Engineer: The target is a DUF3144 domain-containing protein: MNFHEMVQRFAAALPGTDSFKQANADCEAIIRDQPFQAGAAFLVAGFCRSYVLIYEDQGLEHDFALRNQRQLLEYMNSLQAALATCDHAIAHQALIEVVTHYARSERIF

The starting minibinder is: SEDEEIRMQLSTAIYAFLSKHGGSAEGFPEEVAEAMKEFVAKAVNSEVSLEDAFEALEDFLEALEENGIEPPEELEEILEEYQ

Predicted structure:
Amino acid sequence: MNFHEMVQRFAAALPGTDSFKQANADCEAIIRDQPFQAGAAFLVAGFCRSYVLIYEDQGLEHDFALRNQRQLLEYMNSLQAALATCDHAIAHQALIEVVTHYARSERIF
Amino acid sequence: SEDEEIRMQLSTAIYAFLSKHGGSAEGFPEEVAEAMKEFVAKAVNSEVSLEDAFEALEDFLEALEENGIEPPEELEEILEEYQ
């Protein structure tokens, strides 16, 4: 499992808790197997765990579930673009940008 | 913001292009890989102007053409629309 494959699975998934649980599981595999991607996977895993803790067993409105999916997917896309360069400095900058954006956001997860 | 929206379009388009090419820079000619790095570094960094990111995008698309790799329509369309 690598970060690109996780993003593909998440992008194709139905909005909701199951997709975030799957992404969390994929991130745990990436952390074990892909040292270069582990920082990005750790950050995404944290978002997924927060989402599951907040929304598990709740019937979310479809538009709100879509908003959550889109926001995480936007972070994933930025992180994957940076990881694809295989450059440590570019990967680090992408982590900073995502964390900074998240800190200023509504933090819906 | 419009800046954030455009950067998201760029990230989505480069992700789609990479998906057609195995998801990484591995296997690209060195010139292409370097131009891609310069483009991505600027596209993901909000402290870099969009003008600079688009200049790097032009260089990346040129590197693709010079190396016989078809440029992604999505990135060409973004460049045309926002310049």

Analyst: All structures here, and all verdicts on whether binding rises, falls or holds, are computed rather than measured.

Engineer: What does K37G, in the binder's second helix, do?

Analyst: Predicted binding is weaker, so the starting sequence remains the template for further replacements. Lys37 lies against the target's Thr85 and Ile90, and with glycine there is no reliable model of the complex. Glycine removes that side chain and may also loosen the helix.

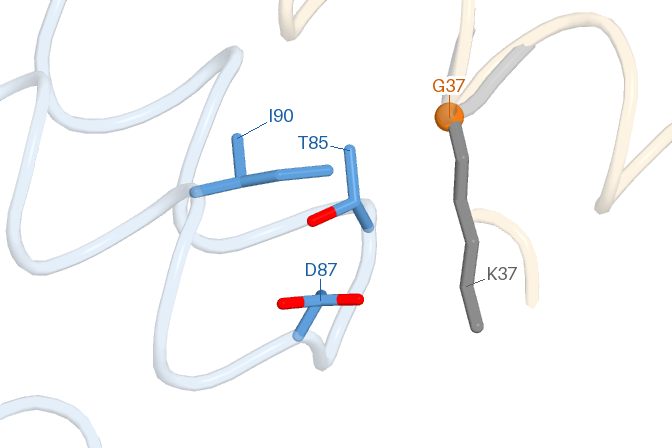
K37G near target Thr85, Asp87 and Ile90, with the old side chain gray, the new one orange and target residues blue. These views use one predicted model apiece and draw its polar contacts as dashes; the text goes by what most predictions agree on, which may be fewer bonds.

Engineer: And V44I, further along that helix?

Analyst: This is expected to help, and the design becomes the template. Valine only grazes target Ser78 and Glu97, whereas isoleucine rests on target Ala94, probably because its extra carbon spans a small gap. Binder Met8, Ile14 and Lys37 also gain contacts with target His101, Ala81 and Asp87, respectively.

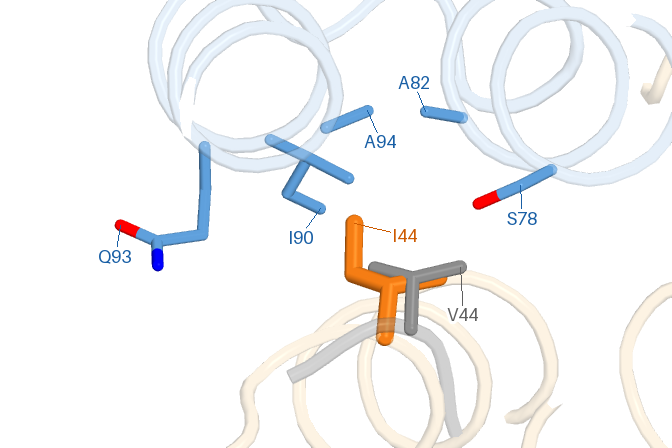
V44I with target Ser78, Ala82, Ile90, Gln93 and Ala94.

Engineer: What about S11L in the first helix with M36F in the second?

Analyst: Predicted binding is stronger, and both enter the template. Leu11 meets target Ser78, as serine did. Phe36 settles against target Ala84 and Thr85, which methionine hardly reached, and their methyl groups plausibly suit its ring. Elsewhere, binder Ser19 gains a hydrogen bond to target His4, while losses include binder Glu4's salt bridge to target Arg104. Neither replacement can be credited alone.

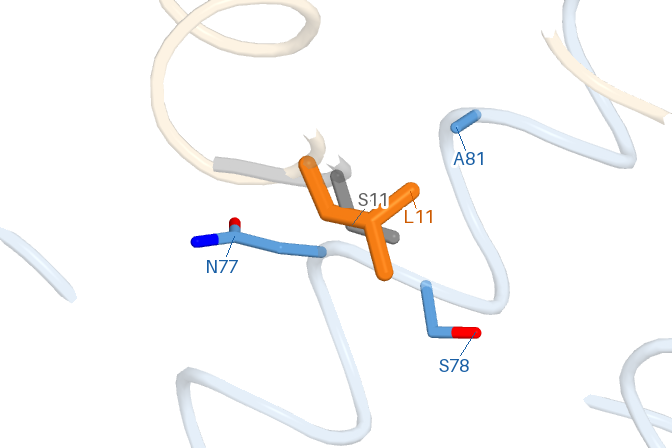
S11L beside target Asn77, Ser78 and Ala81.

Engineer: How does A25F fare, in the loop between those helices?

Analyst: It is expected to hurt badly. Ala25 forms a backbone-to-backbone hydrogen bond with target Ala84, but phenylalanine finds no lasting contact. The binder shifts, and its Ile14, Tyr15 and Ser19 each lose a contact. The ring may be too bulky where the backbones approach so closely.

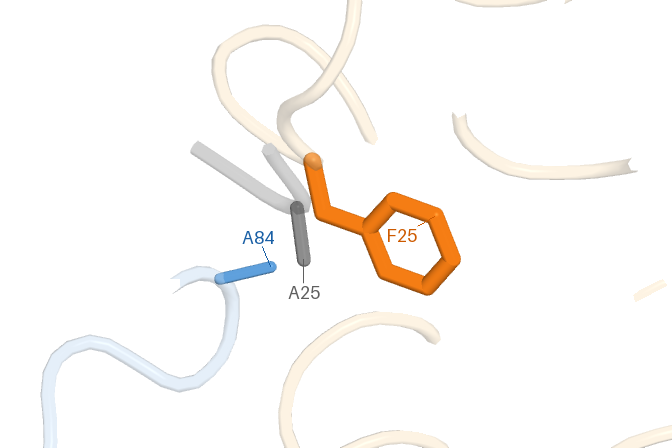
A25F with target Ala84.

Engineer: Take T12S and S19N, both in the first helix.

Analyst: Predicted binding is about the same, so the template stays. Serine, like threonine, only brushes target Asn77. Asn19 keeps the hydrogen bond to target His4 and adds one to target Gln8, with no evident net benefit.

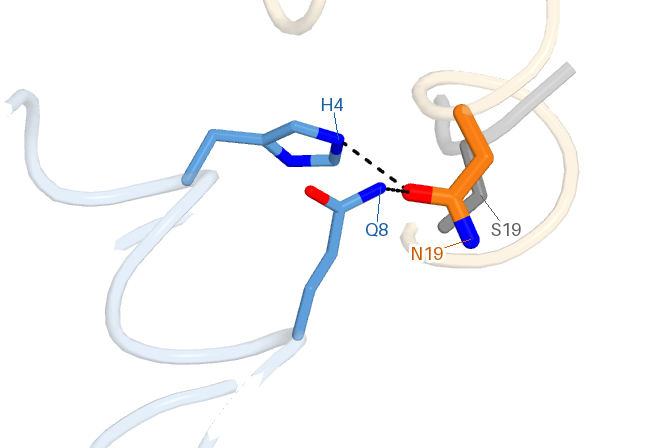
S19N with target His4 and Gln8.

Engineer: What happens with S24W in the loop plus K37N?

Analyst: Predicted binding is much weaker, and the binder cannot be placed with confidence. In the template, Ser24 skims target Ala84, while Lys37 lies along target Thr85, Asp87 and Ile90 and forms a salt bridge with the aspartate. Asparagine lacks that reach and charge, and tryptophan may crowd the loop. Either could be responsible.

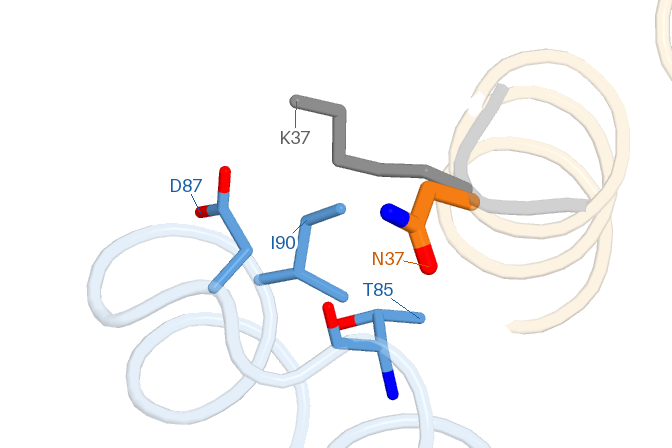
K37N overlaid on the template's pose, near target Thr85, Asp87 and Ile90.

Engineer: And V40F with A41M, in the second helix?

Analyst: The pair is expected to hurt greatly. Val40 sits against target Ala81 and Thr85, and Ala41 against target Ile90. The larger side chains yield no dependable complex, suggesting that at least one overfills a snug space.

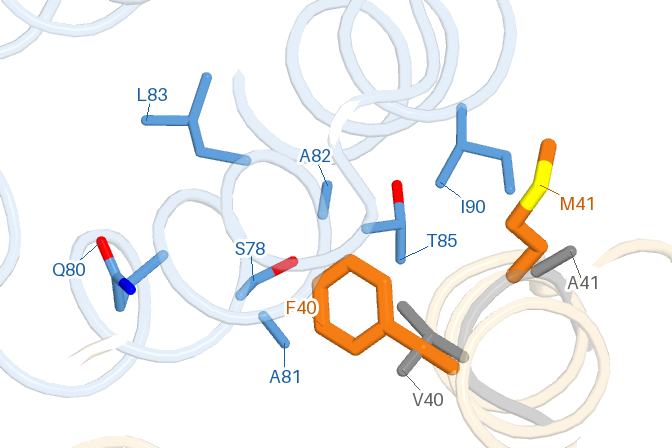
V40F and A41M on the template's pose, with target Ser78, Gln80, Ala81, Ala82, Leu83, Thr85 and Ile90.

Engineer: What of G23Q in the loop and F54L in the third helix?

Analyst: This design has stronger predicted binding and becomes the template. Gln23 retains glycine's backbone hydrogen bond to target Gln80, adds a hydrogen bond to target Asn2 and leans on target His4. Binder Tyr15 also gains a hydrogen bond to the backbone of target Gln8. Position 54 has no persistent target contact either way. Glutamine's long polar side chain is the more visible explanation, but F54L could contribute through the fold.

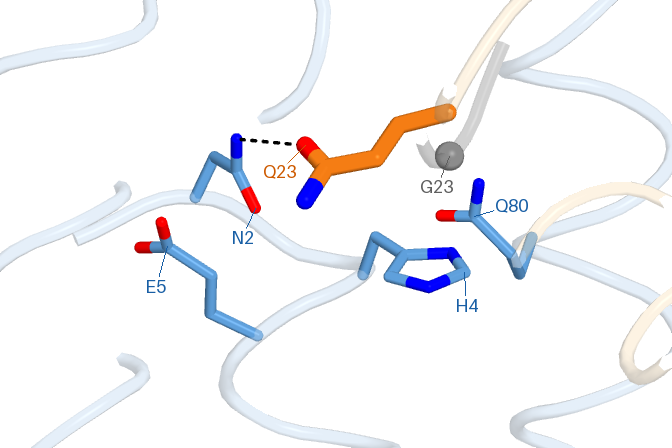
G23Q among target Asn2, His4, Glu5 and Gln80.

Engineer: How about S24T by itself?

Analyst: Predicted binding becomes far weaker. Ser24 now rests on target Ala84, and threonine leaves the binder's placement uncertain. Its branched side chain may not fit the loop's shape there.

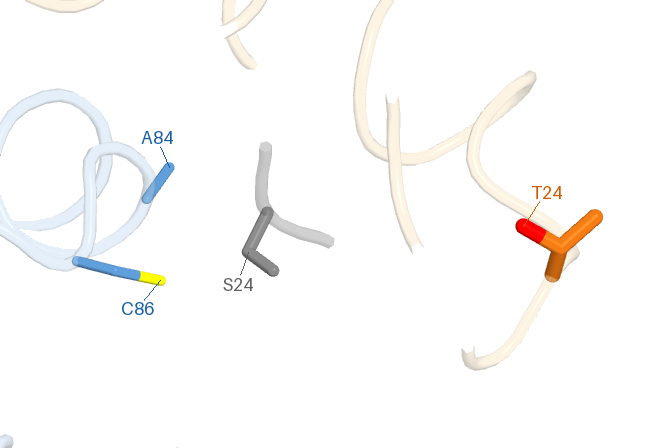
S24T overlaid on the template's pose, beside target Ala84 and Cys86.

Engineer: And S24T together with Q23G?

Analyst: That is also expected to hurt severely. Gly23 keeps the backbone bond to target Gln80 but gives up target Asn2 and His4, while Thr24 scarcely reaches target Ala84 and Cys86. A flexible neighbor apparently cannot make up for the threonine.

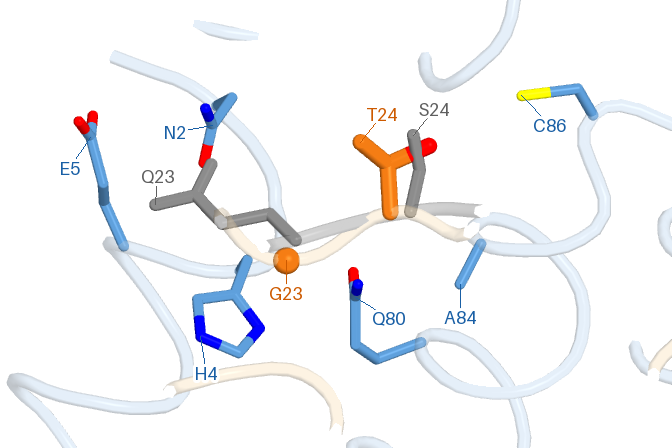
Q23G and S24T with target Asn2, His4, Glu5, Gln80, Ala84 and Cys86.

Engineer: What does D59N do in the third helix?

Analyst: It weakens predicted binding. Neither aspartate nor asparagine makes steady contact with the target, so the contacts don't explain this result.

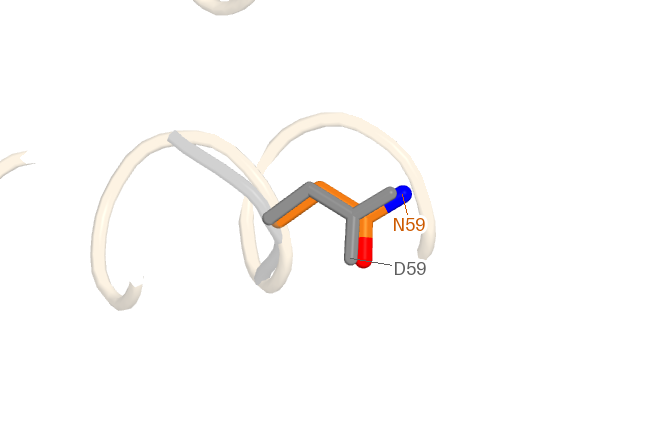
D59N, with no target residue close enough to draw.

Engineer: Consider I14L and Y15A, in the first helix.

Analyst: Predicted binding is much weaker. Ile14 touches target Ala81, whereas leucine has no stable partner. Tyr15 covers target His4, Val7 and Gln8 and hydrogen-bonds to the last one's backbone. The altered binder docks differently, with Ala15 against target Leu95, Ile96 and Val99, so the ring may help set its orientation.

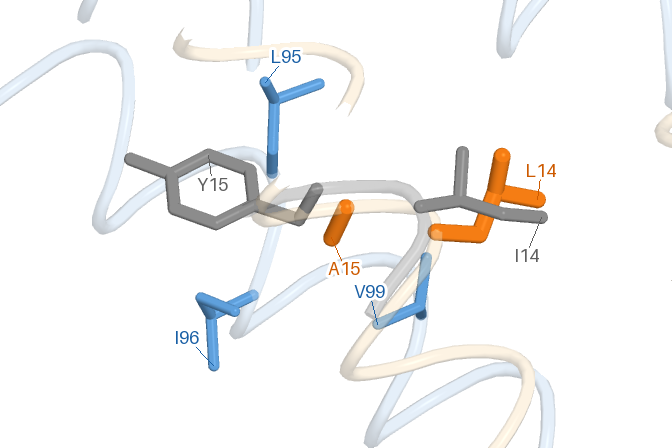
Y15A and I14L near target Leu95, Ile96 and Val99, with the old binder laid onto the new pose.

Engineer: What comes of F36M with V40L?

Analyst: Together they are expected to hurt considerably, and no trustworthy pose emerges. Phe36 and Val40 share target Thr85 and touch target Ala84 and Ala81, respectively. Earlier templates docked with Met36, which casts suspicion on leucine's size and shape, though this design doesn't isolate it.

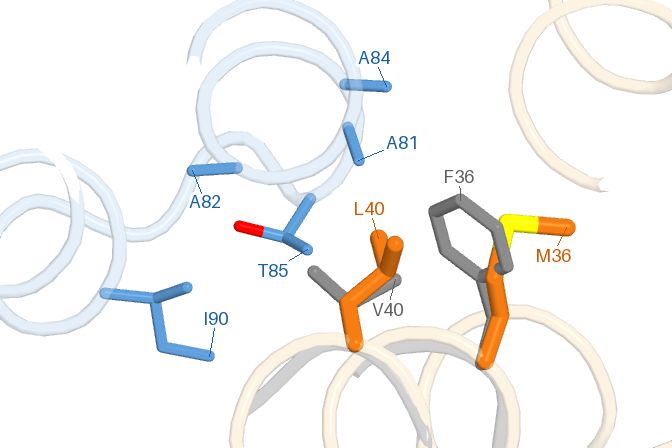
V40L and F36M on the template's pose, with target Ala81, Ala82, Ala84, Thr85 and Ile90.

Engineer: And Y15A alone?

Analyst: Predicted binding is weaker. Position 15 again leaves target His4, Val7 and Gln8 for target Leu95, Ile96 and Val99, so losing tyrosine is enough to change the modelled pose. The drop was larger with I14L included, suggesting that leucine adds a cost in that setting.

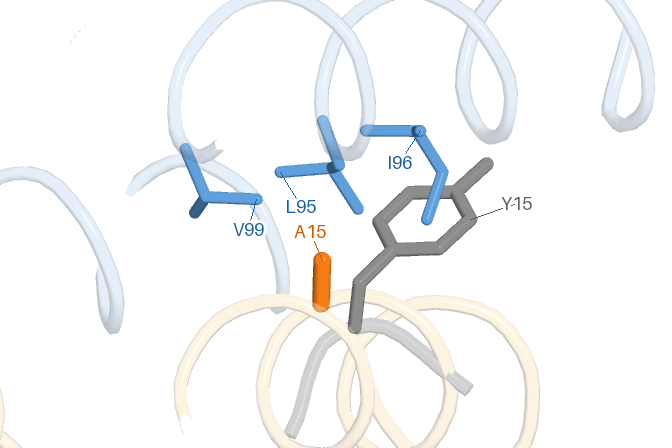
Y15A beside target Leu95, Ile96 and Val99, with the old binder superimposed on the new pose.

Engineer: How does the design with F36K and K37S do?

Analyst: Its predicted binding is far weaker, with no convincing docked arrangement. A charge replaces the ring that covered target Ala84 and Thr85, and serine cannot form Lys37's salt bridge to target Asp87. A lysine one position earlier seems to be no substitute.

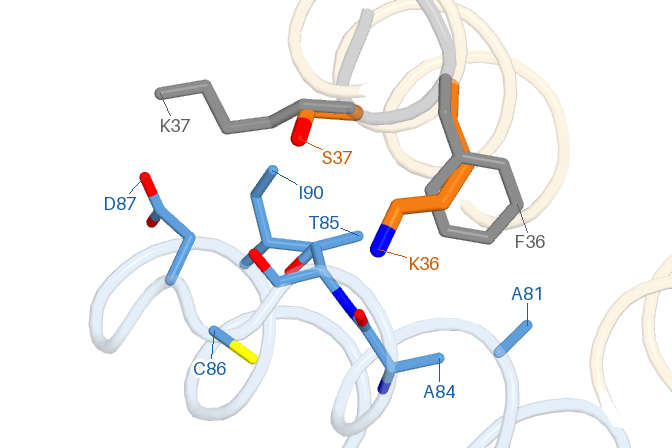
F36K and K37S on the template's pose, with target Ala81, Ala84, Thr85, Cys86, Asp87 and Ile90.

Engineer: What about Q23G with I44V?

Analyst: Restoring these starting residues is expected to hurt. Gly23 loses target Asn2 and His4, and Val44 trades isoleucine's packing against target Gln93 and Ala94 for glancing contact with target Ser78 and Glu97. Binder Tyr15 also loses its hydrogen bond. Side-chain reach plausibly matters at both sites, though their shares are unknown.

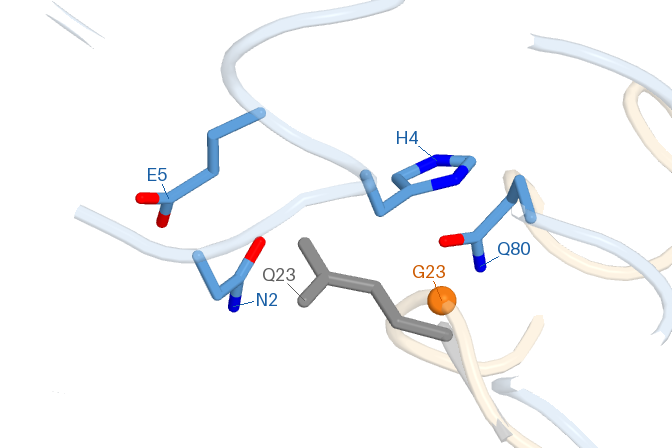
Q23G near target Asn2, His4, Glu5 and Gln80.

Engineer: And Q23L with K37W?

Analyst: Much weaker binding is predicted, and the pose is unresolved. Leucine lacks glutamine's amide for bonding to target Asn2, and tryptophan offers bulk but no charge to target Asp87. Either loss could matter.

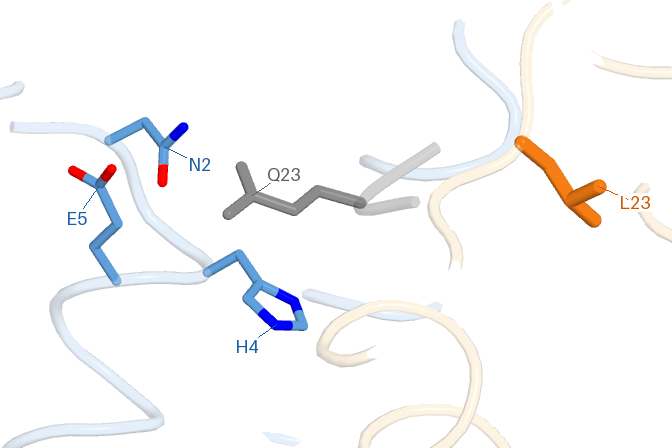
Q23L overlaid on the template's pose, with target Asn2, His4 and Glu5.

Engineer: Which design is best overall?

Analyst: The one carrying S11L, G23Q, M36F, V44I and F54L. Its predicted binding is far stronger than the starting design's, and its interface is confidently modelled: SEDEEIRMQLLTAIYAFLSKHGQSAEGFPEEVAEAFKEFVAKAINSEVSLEDALEALEDFLEALEENGIEPPEELEEILEEYQ

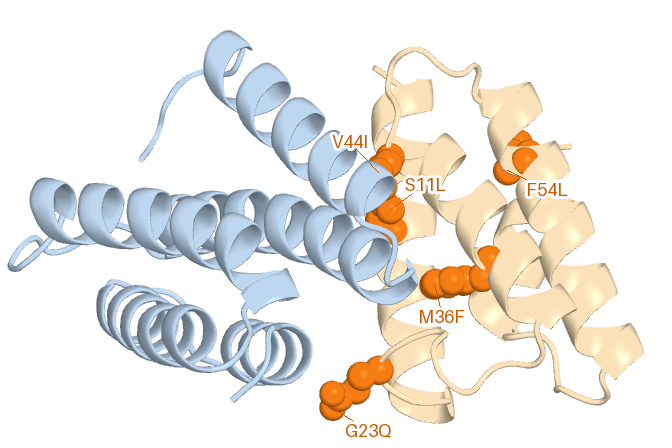
The final complex, with the target pale blue, the binder pale orange and side chains that differ from the start as orange spheres.

Engineer: What does this target want from a binder?

Analyst: The predictions favor closely fitted nonpolar side chains over target Ala81, Ala84 and Thr85, supplied by binder Ile14, Leu18, Phe36 and Val40. Alongside, small Ala41 meets target Ile90, and isoleucine at binder position 44 reaches target Ala94. Position 15 is best served by tyrosine's ring across target His4, Val7 and Gln8, and position 37 by a long, positive lysine beside target Asp87. Binder Ser19, Gln23 and Ser46 supply hydrogen bonds to target His4, Asn2 and Glu97, respectively.

They also favor keeping binder Ser24 and Ala25 small, where the loop hugs target Ala84. They argue against branching at 24, a ring at 25, enlarging 40 and 41 together, or giving up the binder's Tyr15 or Lys37. Even binder Asp59, away from the interface, is better kept than turned into asparagine.